A nanobody against uroporphyrinogen-III synthase

The surface of uroporphyrinogen-III synthase covered by this nanobody was built from a beta strand, the alanine-rich helices to either side of it and some neighbouring loops. It was largely nonpolar, with a scattering of charged side chains. Nothing here rests on binding measurements; every structure and every effect was predicted.

Target sequence: MPAPLQDRRILITRAAGQASTLATLLAERGAIPILIPTIELAPPTFWQPLDQAIQTIQTYDWLLFTSANAVEAYVQRARTLNLPAQARRIAAIGPATARAVQGTGLAQAVDLIPARYVAESFAEALLPHAPNARMILVRAAEARDHLTQTLMAAGAHLTIAEAYRTIVPPASIEALKYAFSNQAEPLDAITFTSASTARNLATLMESAALLIPHGTTLASIGPITSQAMRDLNLTPTIEAKDSTIPSLVEALTQLFIN

Starting nanobody: QVQLQESGGGLVMTGGSLRLSCAVSGRTLSTLTVAWFRQAPGKEREFVSGMIWDLDIKYSADSVKDRFTISRDKTKNTVYLQMNSLKPEDTAVYYCAATYVFYGRLNLKPGGYNYWGQGTQVTVSS

Predicted complex (target, then binder):
């Protein structure tokens, strides 16, 4: 008896997090997972700013993070240097970043999370702490500068340590071109597990001059992802009921059962 | 970025065994494909065995499938190639290679891999 997704070729564009869970569940149903990541994290241009920040972390009043990736980069580098990473106070822009602080063992809890998980609210929450405070912000190379200007204007002595860069993996553009043009083994579906998954694929498609192949199902994990897709002119074909990897797989299964 | 470092090569008698190790570093390994290639003197690199880190997807070339086993250890971030019943024709430099791209089956061509180790020599004597 054929499995419910037998031989369905289903694209996954995320390399981290839930990607292996998604690929495993699809493969268990007979699908052929196609893995082409749209981003890869790379070392910062220079290690010295981050290394100096770690070496002097106890001289700062606040350690600030605006992404989970920055937390992981900071902790991993401290381990590589065999240096303690603990800080006096830690602020995280939102719950995902705070969970990374806990999950890496950097602290049991962060000392501050803003009311809204955006840079403006983060800056506002930090303002009472800014006068004469020594603050270190660990972030991606590509991050916006609004937070830094606001805190410096409020009297903070702010240092920025770039902890990683985001690049397109070397093979992904050509792999995507091949996957989108393969008439003998065409894609049956593309999965979207977050707003950033949609944006990153759209960016890579634009740089490669690619369009979604005709007849390809666009499968969204949930409403937030679906809205990001629509904003990019990527109309979801199906949307998972419960915004989880298992519910996304179930939605695909129901679509492809004849 | 992914970095790869092979170890475990050496001289072994026909019929013997060796285990090669490939230490893998990178931020996200879960969907990474890791494969072993080998190159005998005067020959092209050829696929030996490969796997995807967190998926139940493995493949070994027909010439070695009954003798070589690929596996990994998540706590050490290491992929292993267990080579049993070694023959003189297995003599080669063995390379660990990796890619995040998987198009439905493991790529058997060296050009499908964009991260490479420096290689480790295996010599099988009669």
């Amino acid at each position: 008896m054929p499995a419910p997704l037998q031989d369905r070729r289903i694209l996954i564009t995320r390399a981290a997090g839930q990607a292996s869970t998604l690929a495993t569940l699809l493969a268990e149903r007979g699908a052929i997972p196609i893995l082409i990541p749209t981003i890869e994290l790379a070392p910062p241009t220079f290690w010295q700013p981050l290394d100096q920040a770690i070496q002097t972390i106890q001289t700062y009043d606040w350690l600030l993070f605006t992404s989970a990736n920055a937390v992981e980069a900071y902790v991993q580098r401290a381990r590589t240097l065999n240096l303690p990473a603990q800080a006096r106070r830690i602020a995280a822009i939102g719950p995902a970043t705070a969970r990374a602080v806990q999950g890496t063992g950097l602290a049991q809890a962060v000392d501050l999370i803003p009311a809204r998980y955006v840079a403006e609210s983060f800056a506002e929450a930090l303002l009472p702490h800014a006068p004469n405070a020594r603050m270190i912000l660990v972030r991606a190379a590509e991050a916006r500068d609004h937070l830094t200007q606001t805190l410096m204007a409020a009297g903070a002595h702010l240092t920025i340590a770039e902890a990683y860069r985001t690049i397109v993996p070397p093979a992904s553009i050509e792999a995507l071109k091949y996957a989108f043009s393969n008439q003998a083994e065409p894609l049956d579906a593309i999965t979207f597990t977050s707003a950033s998954t949609a944006r990153n694929l759209a960016t890579l498609m634009e740089s490669a001059a690619l369009l979604i192949p005709h007849g390809t199902t666009l499968a969204s994990i949930g409403p937030i992802t679906s809205q990001a897709m629509r904003d990019l002119n990527l109309t979801p074909t199906i949307e998972a009921k419960d915004s989880t990897i298992p519910s996304l797989v179930e939605a695909l299964t129901q679509l492809f059962i004849n | 970025q992914v970095q790869l470092q092979e170890s475990g090569g050496g001289l072994v008698m026909t019929g013997g065994s060796l285990r090669l190790s490939c230490a893998v570093s990178g931020r996200t390994l879960s969907t990474l494909t890791v494969a072993w290639f080998r190159q005998a003197p005067g020959k092209e690199r050829e696929f030996v065995s490969g796997m995807i880190w967190d998926l139940d997807i493995k493949y070994s070339a027909d010439s070695v499938k009954d003798r070589f086993t690929i596996s990994r250890d998540k706590t050490k971030n290491t992929v292993y190639l267990q080579m049993n019943s070694l023959k003189p024709e297995d003599t080669a430099v063995y390379y660990c290679a990796a890619t995040y791209v998987f198009y439905g089956r493991l790529n058997l061509k060296p050009g499908g891999y964009n991260y490479w180790g420096q290689g480790t020599q295996v010599t099988v004597s009669s």

Residues are numbered sequentially along each chain, not by an antibody scheme. Each trial made substitutions in the parent sequence, the best design up to that point, and was compared with it.

In trial 1, Ser30Asp/Tyr103Asp made the nanobody a much poorer predicted binder. Ser30 in CDR1 had only grazed the target, whereas Tyr103 in CDR3 had rested on the target's Ile34, Tyr178 and Ala179. The variant could not be placed reliably. Putting a carboxylate on that nonpolar patch was a likely cost, though the two substitutions could not be separated.

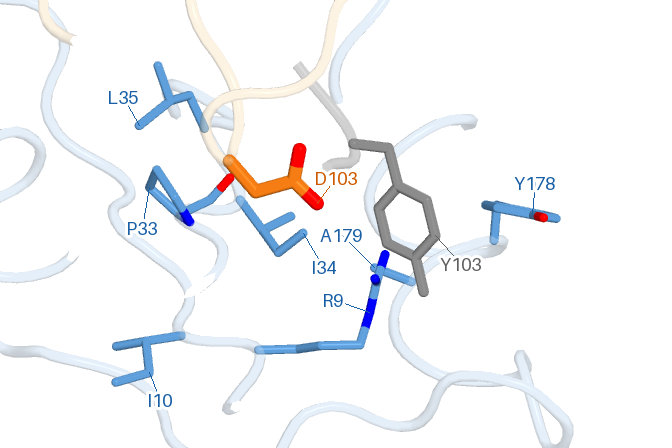
Tyr103Asp laid onto the parent's pose near target Ile34, Tyr178 and Ala179, with the old side chain gray, the new one orange and target residues blue. Dashes in these pictures mark polar contacts in a single prediction; the discussion ignores those that don't recur across predictions.

For trial 2, Leu55Thr/Tyr103Phe, the computed binding was far weaker. Leu55 in CDR2 had lain against Ala23 and Thr24 on a target helix, and threonine offered less nonpolar surface for that job. Phenylalanine kept the ring at 103 but lacked the hydroxyl. With no dependable pose to inspect, either loss might have been responsible.

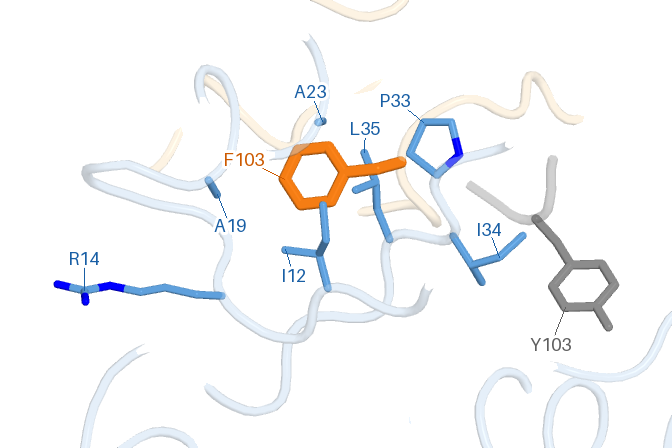
Tyr103Phe laid onto the parent's pose, with target Pro33, Ile34 and Leu35.

Next to the parent sequence, the Thr31Asn/Phe102Ile variant of trial 3 was predicted to bind much worse. Thr31 in CDR1 had touched the target's Ala19, Ser20 and Leu35. Phe102 in CDR3 had covered target Pro33 and Leu35, making a backbone-to-backbone hydrogen bond with the latter. No convincing complex emerged. Asparagine may have been too polar for its site, or the beta-branched isoleucine a poor stand-in for a ring.

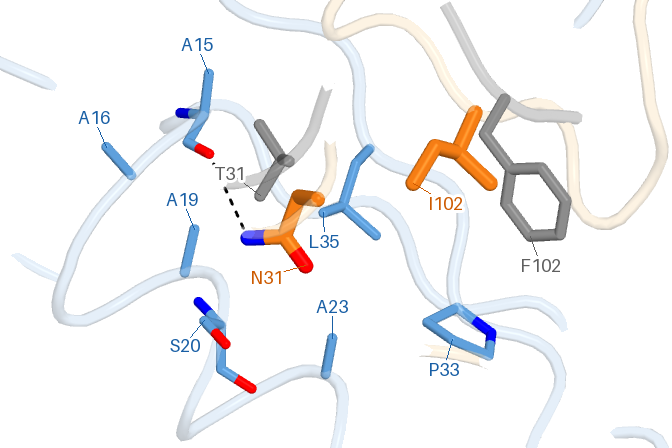
Thr31Asn/Phe102Ile with target Ala19, Ser20, Pro33 and Leu35.

Arg27Lys/Val101Ala, in trial 4, gave a far poorer binder in the model. Arg27 in CDR1 had lain along the target's Leu41 and Ala73, and Val101 in CDR3 against its Ala171 and Ala175. The variant's position was uncertain. Lysine preserved the charge but not the flat guanidinium group, and alanine was probably too short to reach a surface itself made of alanines.

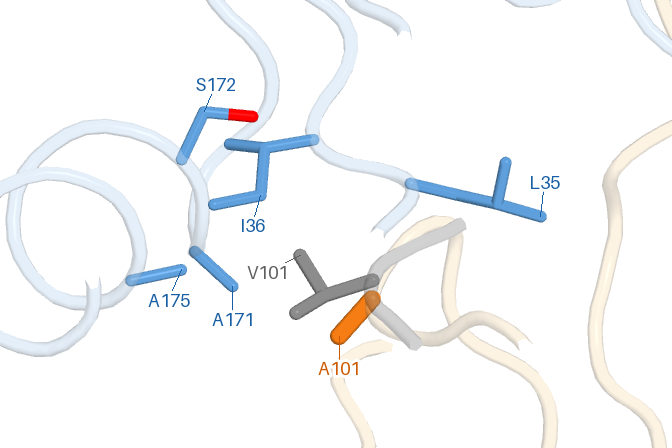
Val101Ala laid onto the parent's pose, facing target Ala171, Ser172 and Ala175.

The calculation for trial 5, Ser30Met/Asp54His, gave much weaker binding. Both binder residues had been marginal, Ser30 brushing target Ala16 and Ser20, and Asp54 in CDR2 brushing Ser20 and Thr24. Such light contacts did not explain why no reliable pose was found, although the larger side chains may have lacked room.

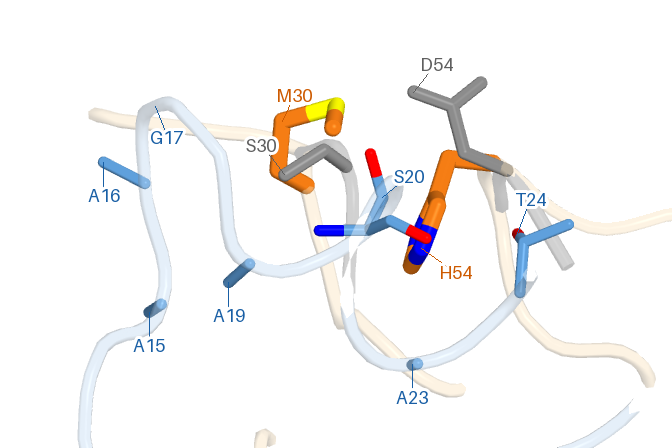
Ser30Met/Asp54His laid onto the parent's pose, near target Ala16, Ser20 and Thr24.

In trial 6, the Thr31Leu/Gly104Asp variant was predicted to bind better than the parent sequence. Leu31 kept threonine's contacts with target Ala19, Ser20 and Leu35 and also reached Ala23. In CDR3, where Gly104 had scarcely met the target, Asp104 formed a salt bridge with target Arg9, though it also came near the like-charged Glu185. Elsewhere the binder's Ile57 gained contact with Pro33 and its Leu106 with Tyr178, while its Tyr100 left Pro37 and its Phe102 left Pro33. Fuller nonpolar packing and the new ion pair were both plausible contributors. This variant became the parent sequence.

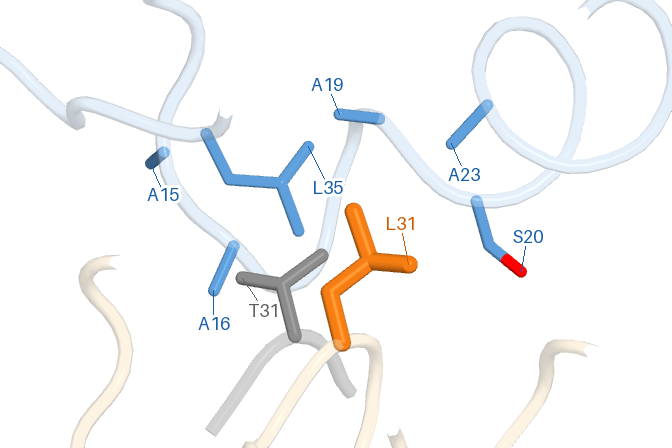
Thr31Leu with target Ala19, Ser20, Ala23 and Leu35.

Relative to that new parent, Tyr100Trp/Arg105Thr in trial 7 made a much poorer predicted binder. In CDR3, Tyr100 had touched target Ala16, and Arg105 had leaned on target Tyr178 while pairing with Glu185. Thr105 held no lasting contact. The nanobody shifted, so that Trp100 made a backbone hydrogen bond with target Leu35, while binder Arg27 came off Leu41 and binder Leu31 came off Ala19 and Ser20. The missing salt bridge or the bulkier ring could have unseated it.

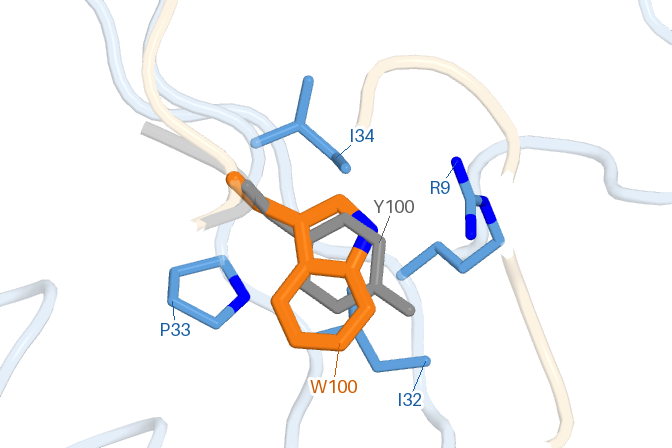
Tyr100Trp near target Arg9, Ile32, Pro33 and Ile34, with the old binder laid onto the new pose.

Computed binding was far weaker for Tyr103Trp/Asp104Gln in trial 8. In the parent, Tyr103 had sat on target Ile34, Tyr178 and Ala179, with hydrogen bonds to Asn182 and the backbone of Glu185. The variant docked differently, putting Trp103 on target Ala16 and Pro37, while Gln104 gave up the salt bridge to Arg9 and merely skimmed Glu40. The indole may have been too large for the original site, and a neutral amide could not replace the charge.

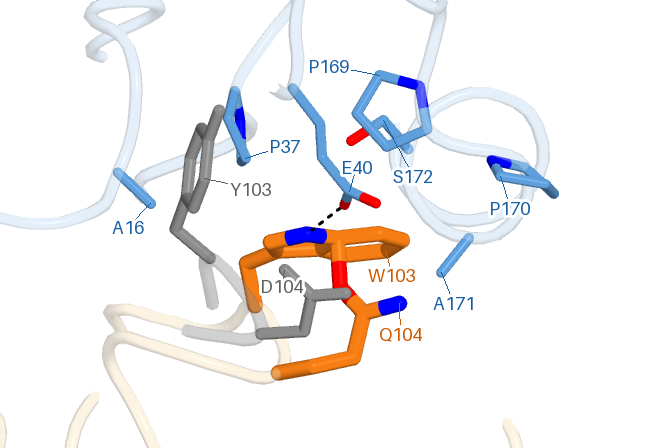
Tyr103Trp/Asp104Gln near target Ala16, Pro37 and Glu40, with the old binder laid onto the new pose.

The Tyr100Val/Tyr103Trp variant of trial 9 was expected to bind much worse than the parent sequence. It had no trustworthy pose, although Asp104 was retained this time. That strengthened the suspicion that tryptophan did not fit at 103, but replacing the Tyr100 ring that had touched target Ala16 could also have mattered.

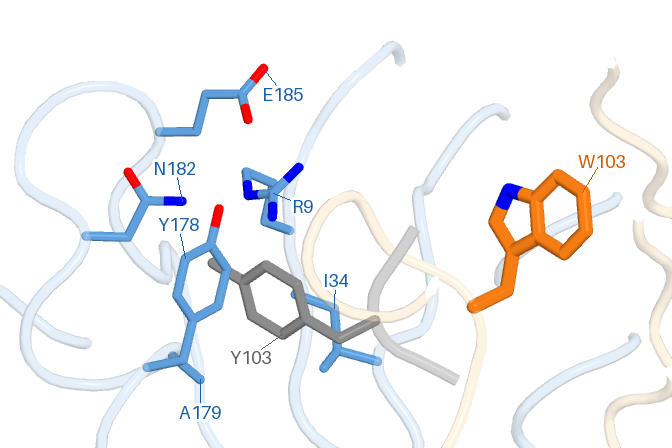
Tyr103Trp with target Ile34, Tyr178, Ala179 and Asn182.

In trial 10, Ile57Met/Val101Ala made the nanobody a far poorer binder by prediction. Met57 in CDR2 lay on target Pro33 just as isoleucine had. Ala101, however, lost valine's contact with target Ala171 and only brushed Leu35 and Pro37. Together with trial 4, this suggested that 101 needed more nonpolar bulk than a methyl group, though alanine was never tested alone.

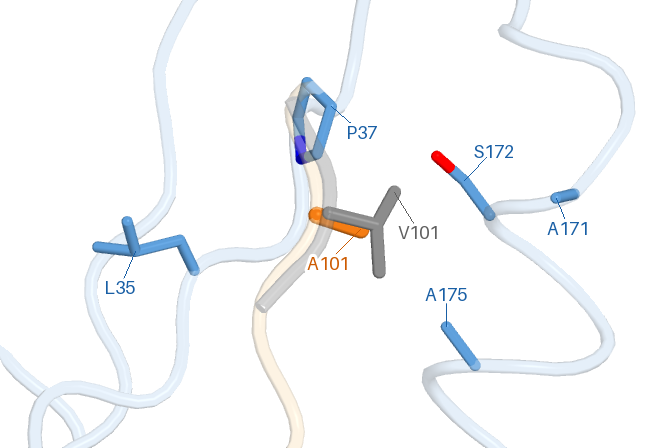
Val101Ala with target Leu35, Pro37, Ala171 and Ala175.

Modelling Val101Thr/Asp104Tyr in trial 11 gave much weaker binding. Threonine had valine's shape but brought a hydroxyl to the contact with target Ala171. Tyrosine removed the charge that had paired with target Arg9 and added a large ring. Either could have been costly, and the complex was too uncertain to say which.

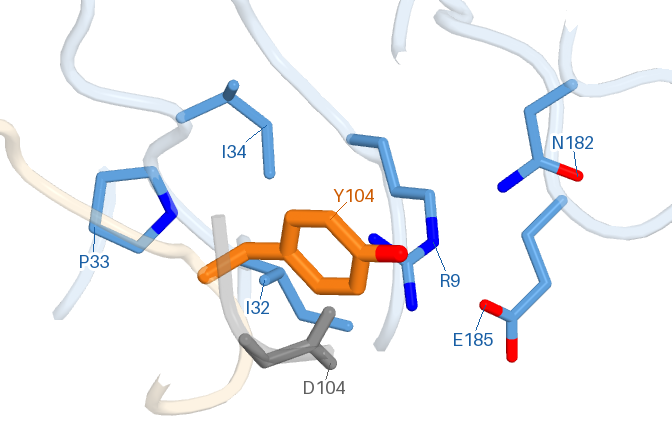
Asp104Tyr laid onto the parent's pose, near target Arg9, Ile32 and Glu185.

Against the parent sequence, the Thr99Ser/Tyr103His variant of trial 12 bound better in the prediction. Neither side chain at 99, in CDR3, made a stable contact with the target. His103 kept the packing on target Ile34, Tyr178 and Ala179 but lost tyrosine's hydrogen bonds to Asn182 and Glu185, so those were evidently dispensable here. Binder Asp104 was no longer close to Glu185, and binder Arg105 now packed against that glutamate, while coming near the like-charged target Arg9. The smaller ring may have let the loop settle better among these charges, though an indirect effect of Ser99 was equally possible. Both substitutions were carried into the parent sequence.

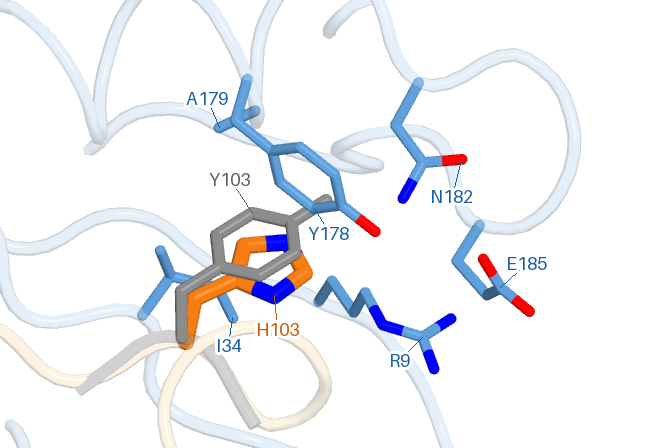
Tyr103His with target Ile34, Tyr178, Ala179, Asn182 and Glu185.

Leu31Val/Leu106Asn, in trial 13, produced a much poorer predicted binder than this updated parent. Leu31 had spanned target Ala19, Ser20, Ala23 and Leu35, and Leu106 in CDR3 had covered target Ala175 and Tyr178. No pose could be assigned with confidence. Shortening one leucine and making the other polar probably eroded the packing on both helices.

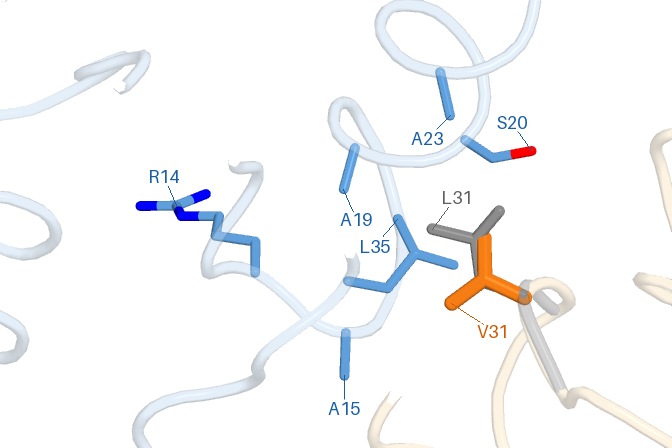
Leu31Val laid onto the parent's pose, with target Ala19, Ser20, Ala23 and Leu35.

For Asp104Glu/Leu106Glu in trial 14, computed binding was far weaker. Glu104 kept the salt bridge with target Arg9 and the contact with Ile32, but brought its charge close to target Glu185. Glu106 still touched target Tyr178 but lost Ala175. The nanobody shifted, and its Ile57 came away from target Ala27. Keeping the ion pair was thus not enough, perhaps because of the repulsion or because a carboxylate now occupied a nonpolar site.

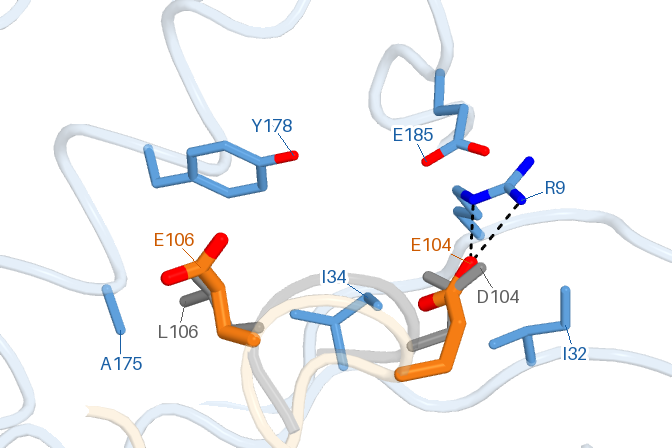
Asp104Glu/Leu106Glu with target Arg9, Ile32, Ala175, Tyr178 and Glu185.

The best design overall was that of trial 12, carrying Thr31Leu/Thr99Ser/Tyr103His/Gly104Asp. Its interface was modelled with confidence, and it was predicted to bind far better than the starting nanobody.

Final nanobody: QVQLQESGGGLVMTGGSLRLSCAVSGRTLSLLTVAWFRQAPGKEREFVSGMIWDLDIKYSADSVKDRFTISRDKTKNTVYLQMNSLKPEDTAVYYCAASYVFHDRLNLKPGGYNYWGQGTQVTVSS

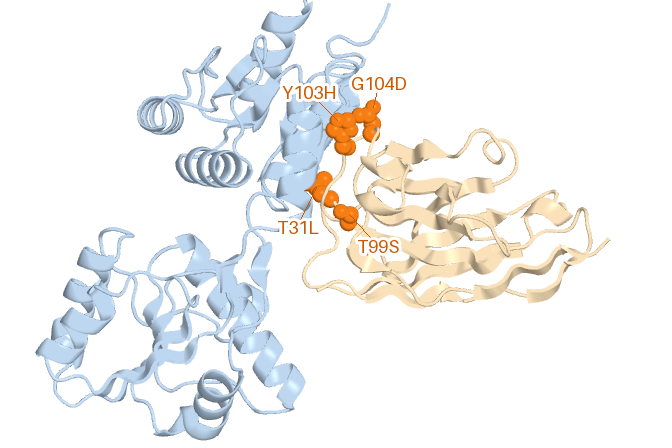
The final complex, with the target pale blue, the binder pale orange and the side chains that differ from the start as orange spheres.

The predictions favored an interface carried by binder residues 101 to 106, though substitutions always came in pairs and each preference remained an inference. This stretch did best with nonpolar valine at 101 against target Ala171, Phe102 packed and backbone-bonded to target Leu35, a compact histidine ring at 103 on target Ile34, Tyr178 and Ala179, and leucine at 106 on target Ala175 and Tyr178. It also supplied complementary charges, a short aspartate at 104 for target Arg9 and an arginine at 105 for target Glu185.

Outside CDR3, the models favored leucines at 31 and 55 and isoleucine at 57 along the target helix running from Ala19 to Ala27. Binder Asp54 hydrogen-bonded to target Ser20, and binder Arg27 paired with target Glu72. The predictions argued against shrinking the nonpolar contacts at 31, 55, 101 and 106 or making them polar, against tryptophan or aspartate at 103, and against removing or lengthening the acid at 104.